Engineer: The target is a hemerythrin-like domain-containing protein from Sphingomonas.

Target sequence: MLRADRLILEHLELASIAADLLRHAEARPIDPAAIATTRWSLSRQLLAHLATEDRLLYPMLRRSPDQATAALADRFAAELGGLADAFKDYMRHWTAERMACDPDGFERDTRALSTQLDERIRREEAELYRHIPDPQMVAKVDVAARRA

Starting minibinder: DDEERLRLVAEQFRFLRKLFEDDDDDDDDDDDDDRRKLRRYVNEFFEMMFYMAVDQGDYDLARRIYREFERFLRQ

Modelled complex:
Amino acid sequence: MLRADRLILEHLELASIAADLLRHAEARPIDPAAIATTRWSLSRQLLAHLATEDRLLYPMLRRSPDQATAALADRFAAELGGLADAFKDYMRHWTAERMACDPDGFERDTRALSTQLDERIRREEAELYRHIPDPQMVAKVDVAARRA
Amino acid sequence: DDEERLRLVAEQFRFLRKLFEDDDDDDDDDDDDDRRKLRRYVNEFFEMMFYMAVDQGDYDLARRIYREFERFLRQ
């Protein structure tokens, strides 16, 4: 079952991994092993999170009777491919050899990706996630109605 | 380390299949779209993990990731 608190926890984990990656990109000399470990974690967790939103969240909110909510979900769904493509291009471009030859470029591009991710997280939580039903609140109301 | 990474790759493929395979609706058009999305996310994840292993020079891990991908495709 889709839950806002689980998605927000995933956002916190993604932000933490992205912050770690940026810290490693800022370090001189660059530590390739630390970067590889962090990029592995980010790739796995980001793609899982985007897939979850694309399969469960956006279709659910697209069916909202509130047309403004459905339109927001459509926009977030349309923008998801751009974020996924940007992330894929970033990961494929920055081989270990390129990072060693241009660590300042790697840092710049890592910061840009981190900023893009943070902005999407902020927008989702501020505009979209508030429309996800709280299963715990719904269950409590349901139990109270039965006992009343 | 490599064993943990391989376990997580297999878990990710299983997660993606379960995520897109769950269908409470018998609409065939939705099933085709979900199957296309599943293939896209699986392919992107595979490519990313495979090429990271190659970039690290861990060709044993890369080969094993490829075998996990082939195993997934046969299902």

Analyst: None of these binders has been made or tested; structures and binding effects alike are predictions.

Engineer: What do D23A, F45H and M49P do in the first trial?

Analyst: Predicted binding is far weaker, and the variant has no reliable placement on the target. In the starting binder, loop residue D23 only grazes target R55. In helix 2, binder F45 rests against target R44 and L47, and binder M49 against target W40 and S43. Proline may disrupt that helix, and histidine is more polar than phenylalanine, but their effects cannot be separated. The starting design stays as the template.

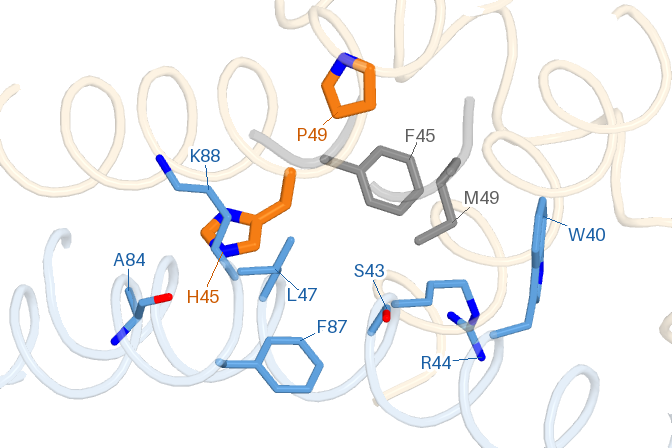
M49P and F45H, laid onto the earlier pose near target W40, S43, R44 and L47, with old side chains gray, new ones orange and target residues blue. Dashes in these pictures mark polar contacts in a single prediction; the text follows the consensus of the predictions, so the two can differ.

Engineer: And L8Q, in helix 1?

Analyst: The predicted effect is positive. Glutamine keeps leucine's contact with target R44 and adds a hydrogen bond to target W40, which plausibly explains the gain. Elsewhere, binder M49 reaches target R44 and binder L61 leaves target W40. L8Q joins the template.

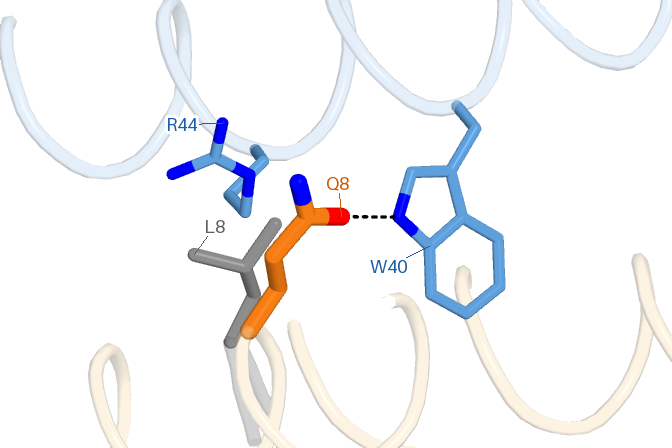
L8Q beside target W40 and R44.

Engineer: What about F20Y, R40Y and I65K?

Analyst: Together they make predicted binding much weaker. Binder positions 20 and 65 still touch target R55 and W40, respectively. Binder Y40 trades arginine's salt bridge to target D54 for contacts with target A84 and D85, and binder K37 also loses its bridge to that aspartate. Leaving this acidic group without positive partners may be costly, though no substitution is isolated.

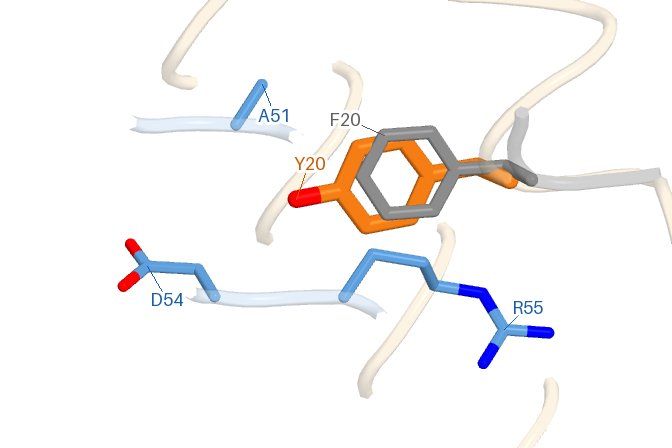
F20Y near target A51, D54 and R55.

Engineer: How do D24P, D34N and M48V fare?

Analyst: Predicted binding is stronger, and all three enter the template. Binder loop position 24 has no lasting target contact either way. In helix 2, binder N34 stays against target R55 without aspartate's salt bridge. The smaller binder V48 keeps target K88 and M91 but gives up S43, L47 and F87. Elsewhere, binder F20, E21 and E44 gain contacts with target A51, R55 and L47, respectively. The interface may settle better, but no single substitution can take credit.

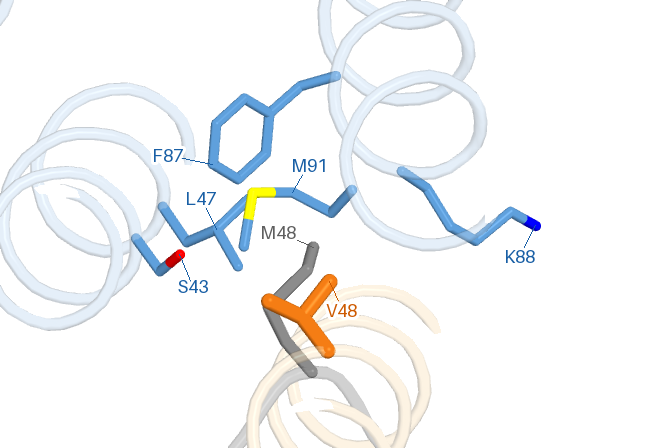
M48V among target S43, L47, F87, K88 and M91.

Engineer: What happens with Q12M?

Analyst: The predicted effect is neutral. Binder Q12, in helix 1, hydrogen-bonds to the backbone of target R44, while methionine lies against target L47 and A48 instead. Nonpolar contact seems to compensate for the lost bond. The template keeps glutamine.

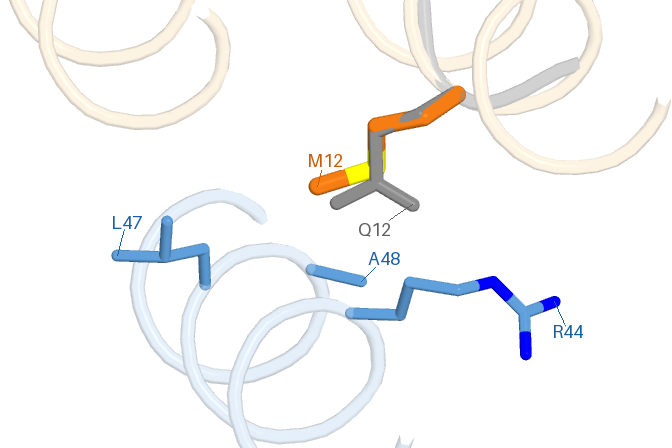
Q12M near target R44, L47 and A48.

Engineer: And Q8F?

Analyst: Predicted binding is weaker. Phenylalanine still meets target R44 but cannot hydrogen-bond to target W40. Binder V9 also loses target W40, and binder F45 loses target R44, although binder D28 gains a salt bridge to target R63. Since glutamine also beats leucine, its amide probably matters here.

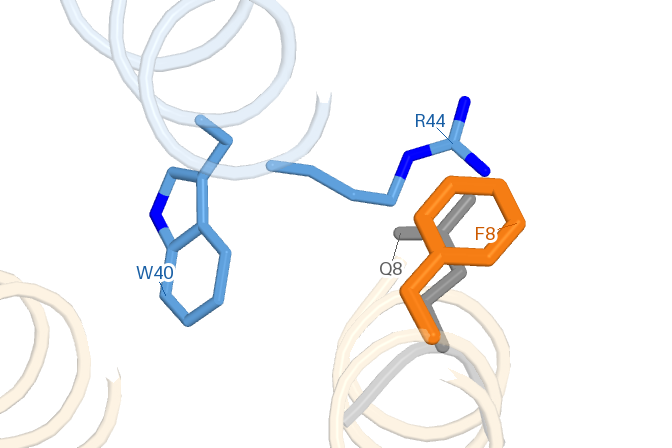
Q8F beside target W40 and R44.

Engineer: What comes of K37Y, Y41M and M52N, all in helix 2?

Analyst: The predicted effect is strongly negative. Binder Y37 touches target D54 but lacks lysine's salt bridge and backbone hydrogen bond. Binder M41 retains only target A51, losing L50, L80 and tyrosine's hydrogen bond to D54. Binder N52 keeps target W40 but not R39 or M91. Stripping bonds from target D54 is a plausible cause, mixed with the loss of nonpolar contact.

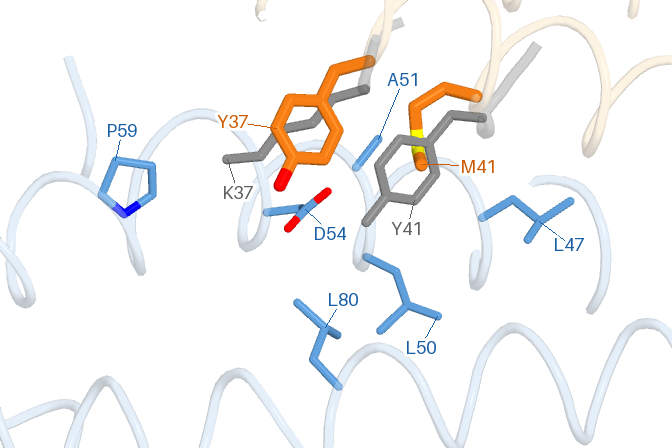
Y41M and K37Y around target L50, A51, D54 and L80.

Engineer: Does E44I change anything?

Analyst: Predicted binding holds level. Isoleucine touches target L47, A84 and K88 just as glutamate does, and removes a negative charge near target D85. Binder R40 gains a salt bridge to that aspartate. The contacts don't explain why this brings no benefit, and the template keeps glutamate.

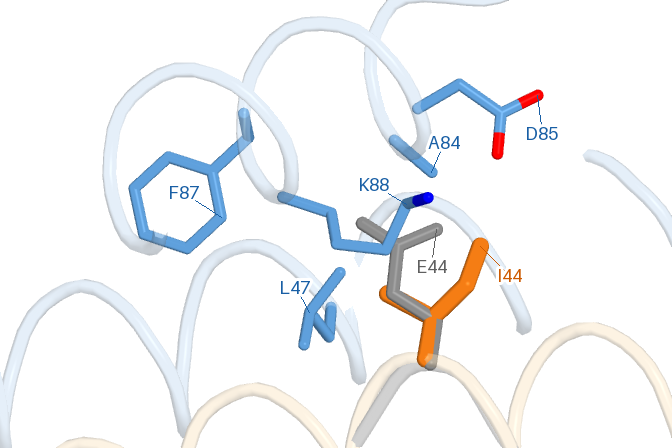
E44I near target L47, A84, D85 and K88.

Engineer: What about Q12L, L19A and D29W?

Analyst: Their predicted effect is negative. Binder L12 replaces a hydrogen bond with contacts to target R44 and A48. At binder position 19, in helix 1, alanine keeps the backbone bond to target R55 but loses leucine's fit against target A51, T52, R55 and L56. Binder W29, in the loop, forfeits a salt bridge to target R55. Since position 12 tolerates methionine, the other substitutions are likelier causes, though that is unproven.

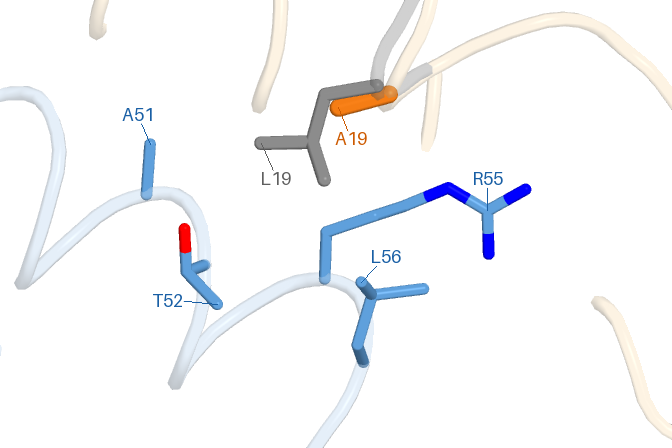
L19A facing target A51, T52, R55 and L56.

Engineer: And E21K, R40K and Y51E?

Analyst: Predicted binding is about the same, so the template stands. Binder position 21 bonds to target R55 through backbone, which lysine preserves. Binder K40 hardly reaches target D54, suggesting arginine's salt bridge there is dispensable. Binder E51 replaces tyrosine's contact with target R92 by a salt bridge, while binder E44 loses its contacts. Gains and losses may cancel.

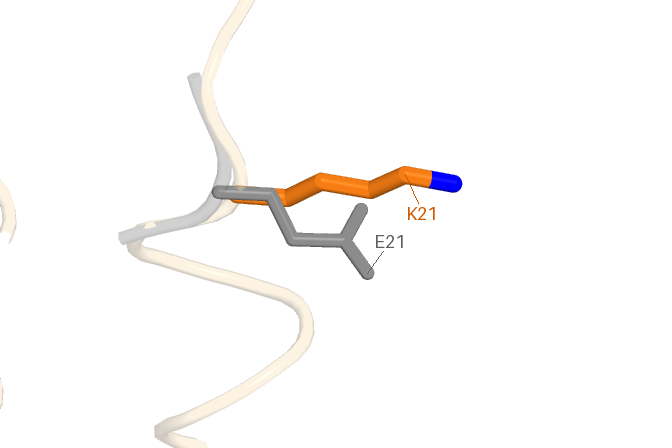
E21K, with no target residue close enough to be drawn.

Engineer: How do R5A, E44D and E47D compare with the template?

Analyst: They leave predicted binding essentially unchanged and are not kept. Binder A5 still touches target W40. Binder D44 gives up target L47 and A84 but forms a salt bridge with K88. Binder D47 loses target K88 while keeping its bridge to R92. The shorter acids apparently still serve this basic patch.

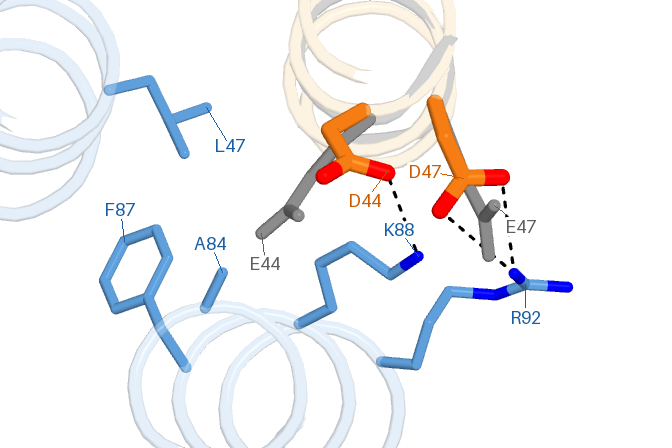
E44D and E47D near target L47, A84, K88 and R92.

Engineer: What does R5K do alone?

Analyst: The predicted effect is negligible. Lysine lies against target W40 as arginine does, so this helix 1 position seems not to need arginine specifically. The template is unchanged.

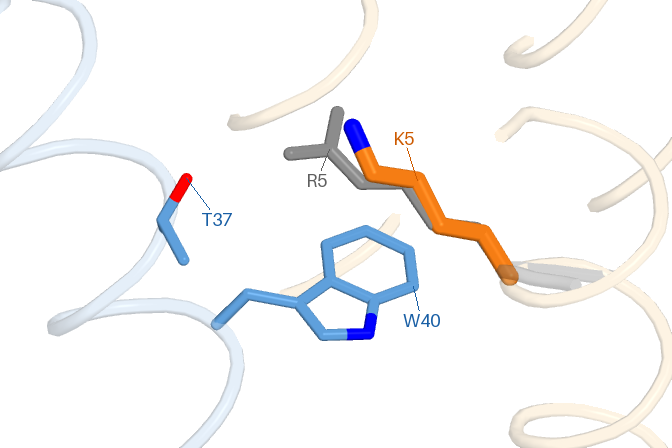
R5K near target T37 and W40.

Engineer: And V48I?

Analyst: Predicted binding stays similar, and valine remains. The larger isoleucine adds target F87 to the contacts with K88 and M91, while binder E47 loses its contact with target K88. Extra bulk here appears to be tolerated without helping.

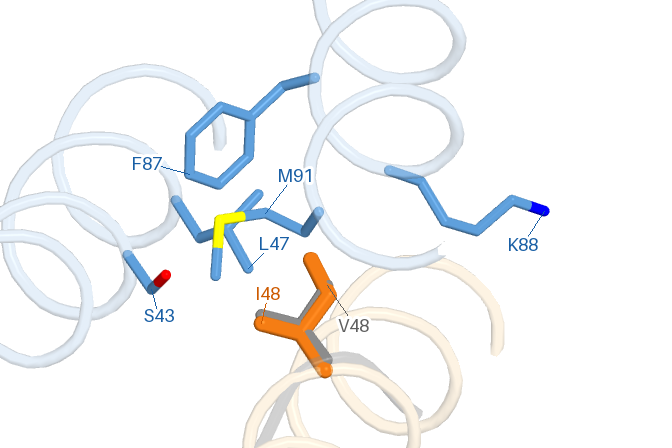
V48I near target F87, K88 and M91.

Engineer: What about F15L, in helix 1?

Analyst: The predicted effect is neutral. Phenylalanine covers target A48, which leucine only brushes, so that contact probably contributes little. The template keeps phenylalanine.

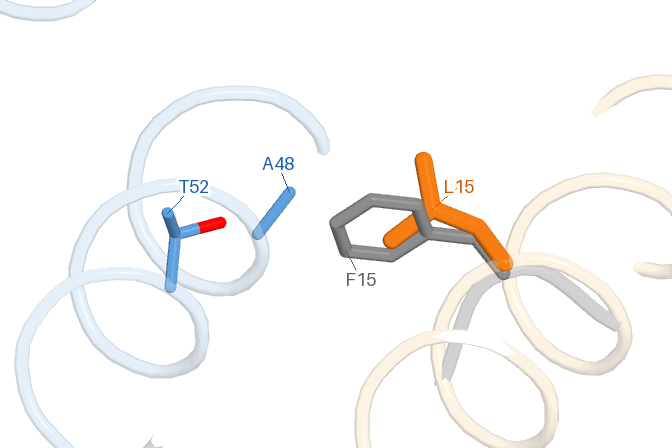
F15L near target A48 and T52.

Engineer: What follows from D28M, R40A and D55L?

Analyst: Predicted binding weakens. Binder M28 loses contact with target R63, and binder A40 loses the salt bridge to target D54. Binder L55, in helix 2, keeps target T95 but loses aspartate's hydrogen bond to the backbone of target A96. Binder D26 also loses its bridge to target R63. These polar losses may add up, but their individual costs are unknown.

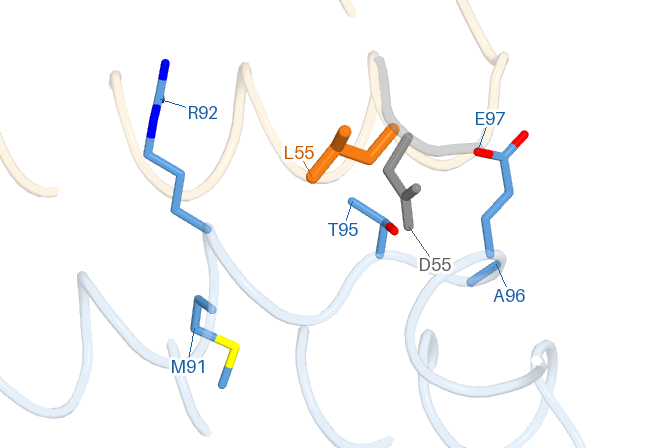
D55L near target T95 and A96.

Engineer: And E44I with M49H and Y51N?

Analyst: There is no clear change in predicted binding, and none is carried forward. Binder I44 again matches glutamate's contacts, and binder N51 loses target R92. Binder H49 stays against target W40, exchanging R44 for a hydrogen bond to S43. Position 49 therefore seems able to accept a polar ring, at least in this combination.

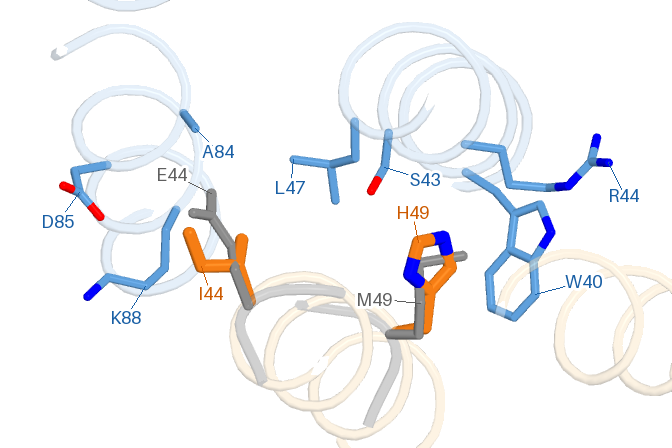
E44I and M49H near target W40, S43, L47, A84 and K88.

Engineer: How does M52Q fare?

Analyst: Its predicted effect is neutral, so methionine stays. Glutamine keeps target W40 and M91, loses R39, and hydrogen-bonds to target S43 and the backbone of W40. Similar in length to methionine, it may offset lost contact with polar bonds.

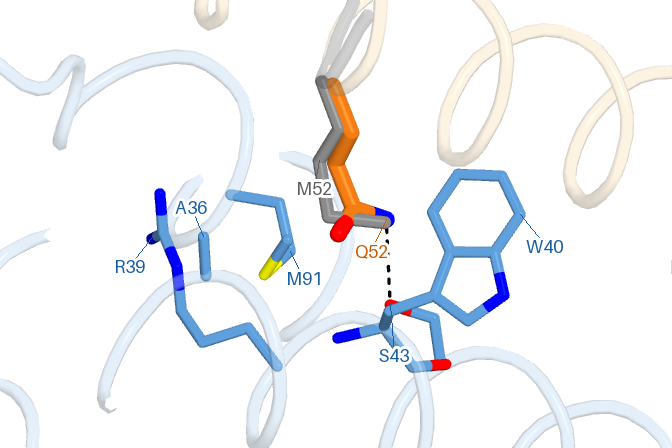
M52Q among target R39, W40, S43 and M91.

Engineer: What about R5K, Y51N and D60E?

Analyst: Predicted binding is comparable to the template's. Binder K5 still meets target W40, and binder position 60, in helix 3, has no steady target partner either way. Binder N51 again loses target R92, suggesting that contact is optional. None is kept.

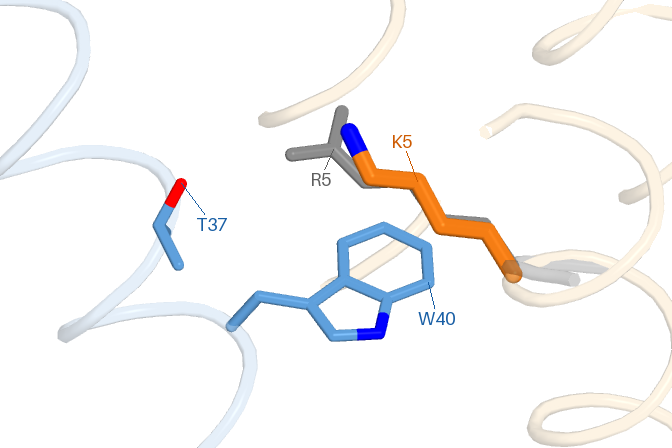
R5K near target T37 and W40.

Engineer: Which design is best overall?

Analyst: The template carrying L8Q, D24P, D34N and M48V. Its predicted binding is stronger than the starting design's, and its interface is modelled with confidence.

Final sequence: DDEERLRQVAEQFRFLRKLFEDDPDDDDDDDDDNRRKLRRYVNEFFEVMFYMAVDQGDYDLARRIYREFERFLRQ

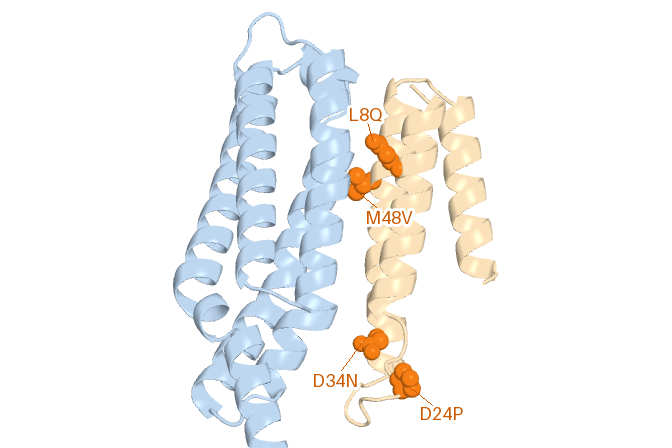
The whole final complex, with the target pale blue, the binder pale orange and side chains that differ from the start as orange spheres.

Engineer: What does this target want from a binder?

Analyst: The predictions favor glutamine at binder position 8, hydrogen-bonding to target W40; this is the clearest isolated preference. Evidence from combined substitutions also favors binder K37 and Y41 bonding to target D54, a sizable nonpolar residue like binder L19 against target A51, T52 and L56, binder loop acids near target R55 and R63, and binder D55 at the backbone of target A96.

Binder F45, V48, M49 and M52 cover the target surface around W40, R44, L47 and M91, with isoleucine tolerated at 48 and glutamine at 52. Binder positions 5, 12, 15, 44 and 51 accept the alternatives described, with little predicted change in at least one trial each. The predictions argue against leucine or phenylalanine at binder position 8 and, less directly, against proline within helix 2, shrinking binder L19, or removing several of the bonds to target D54 at once.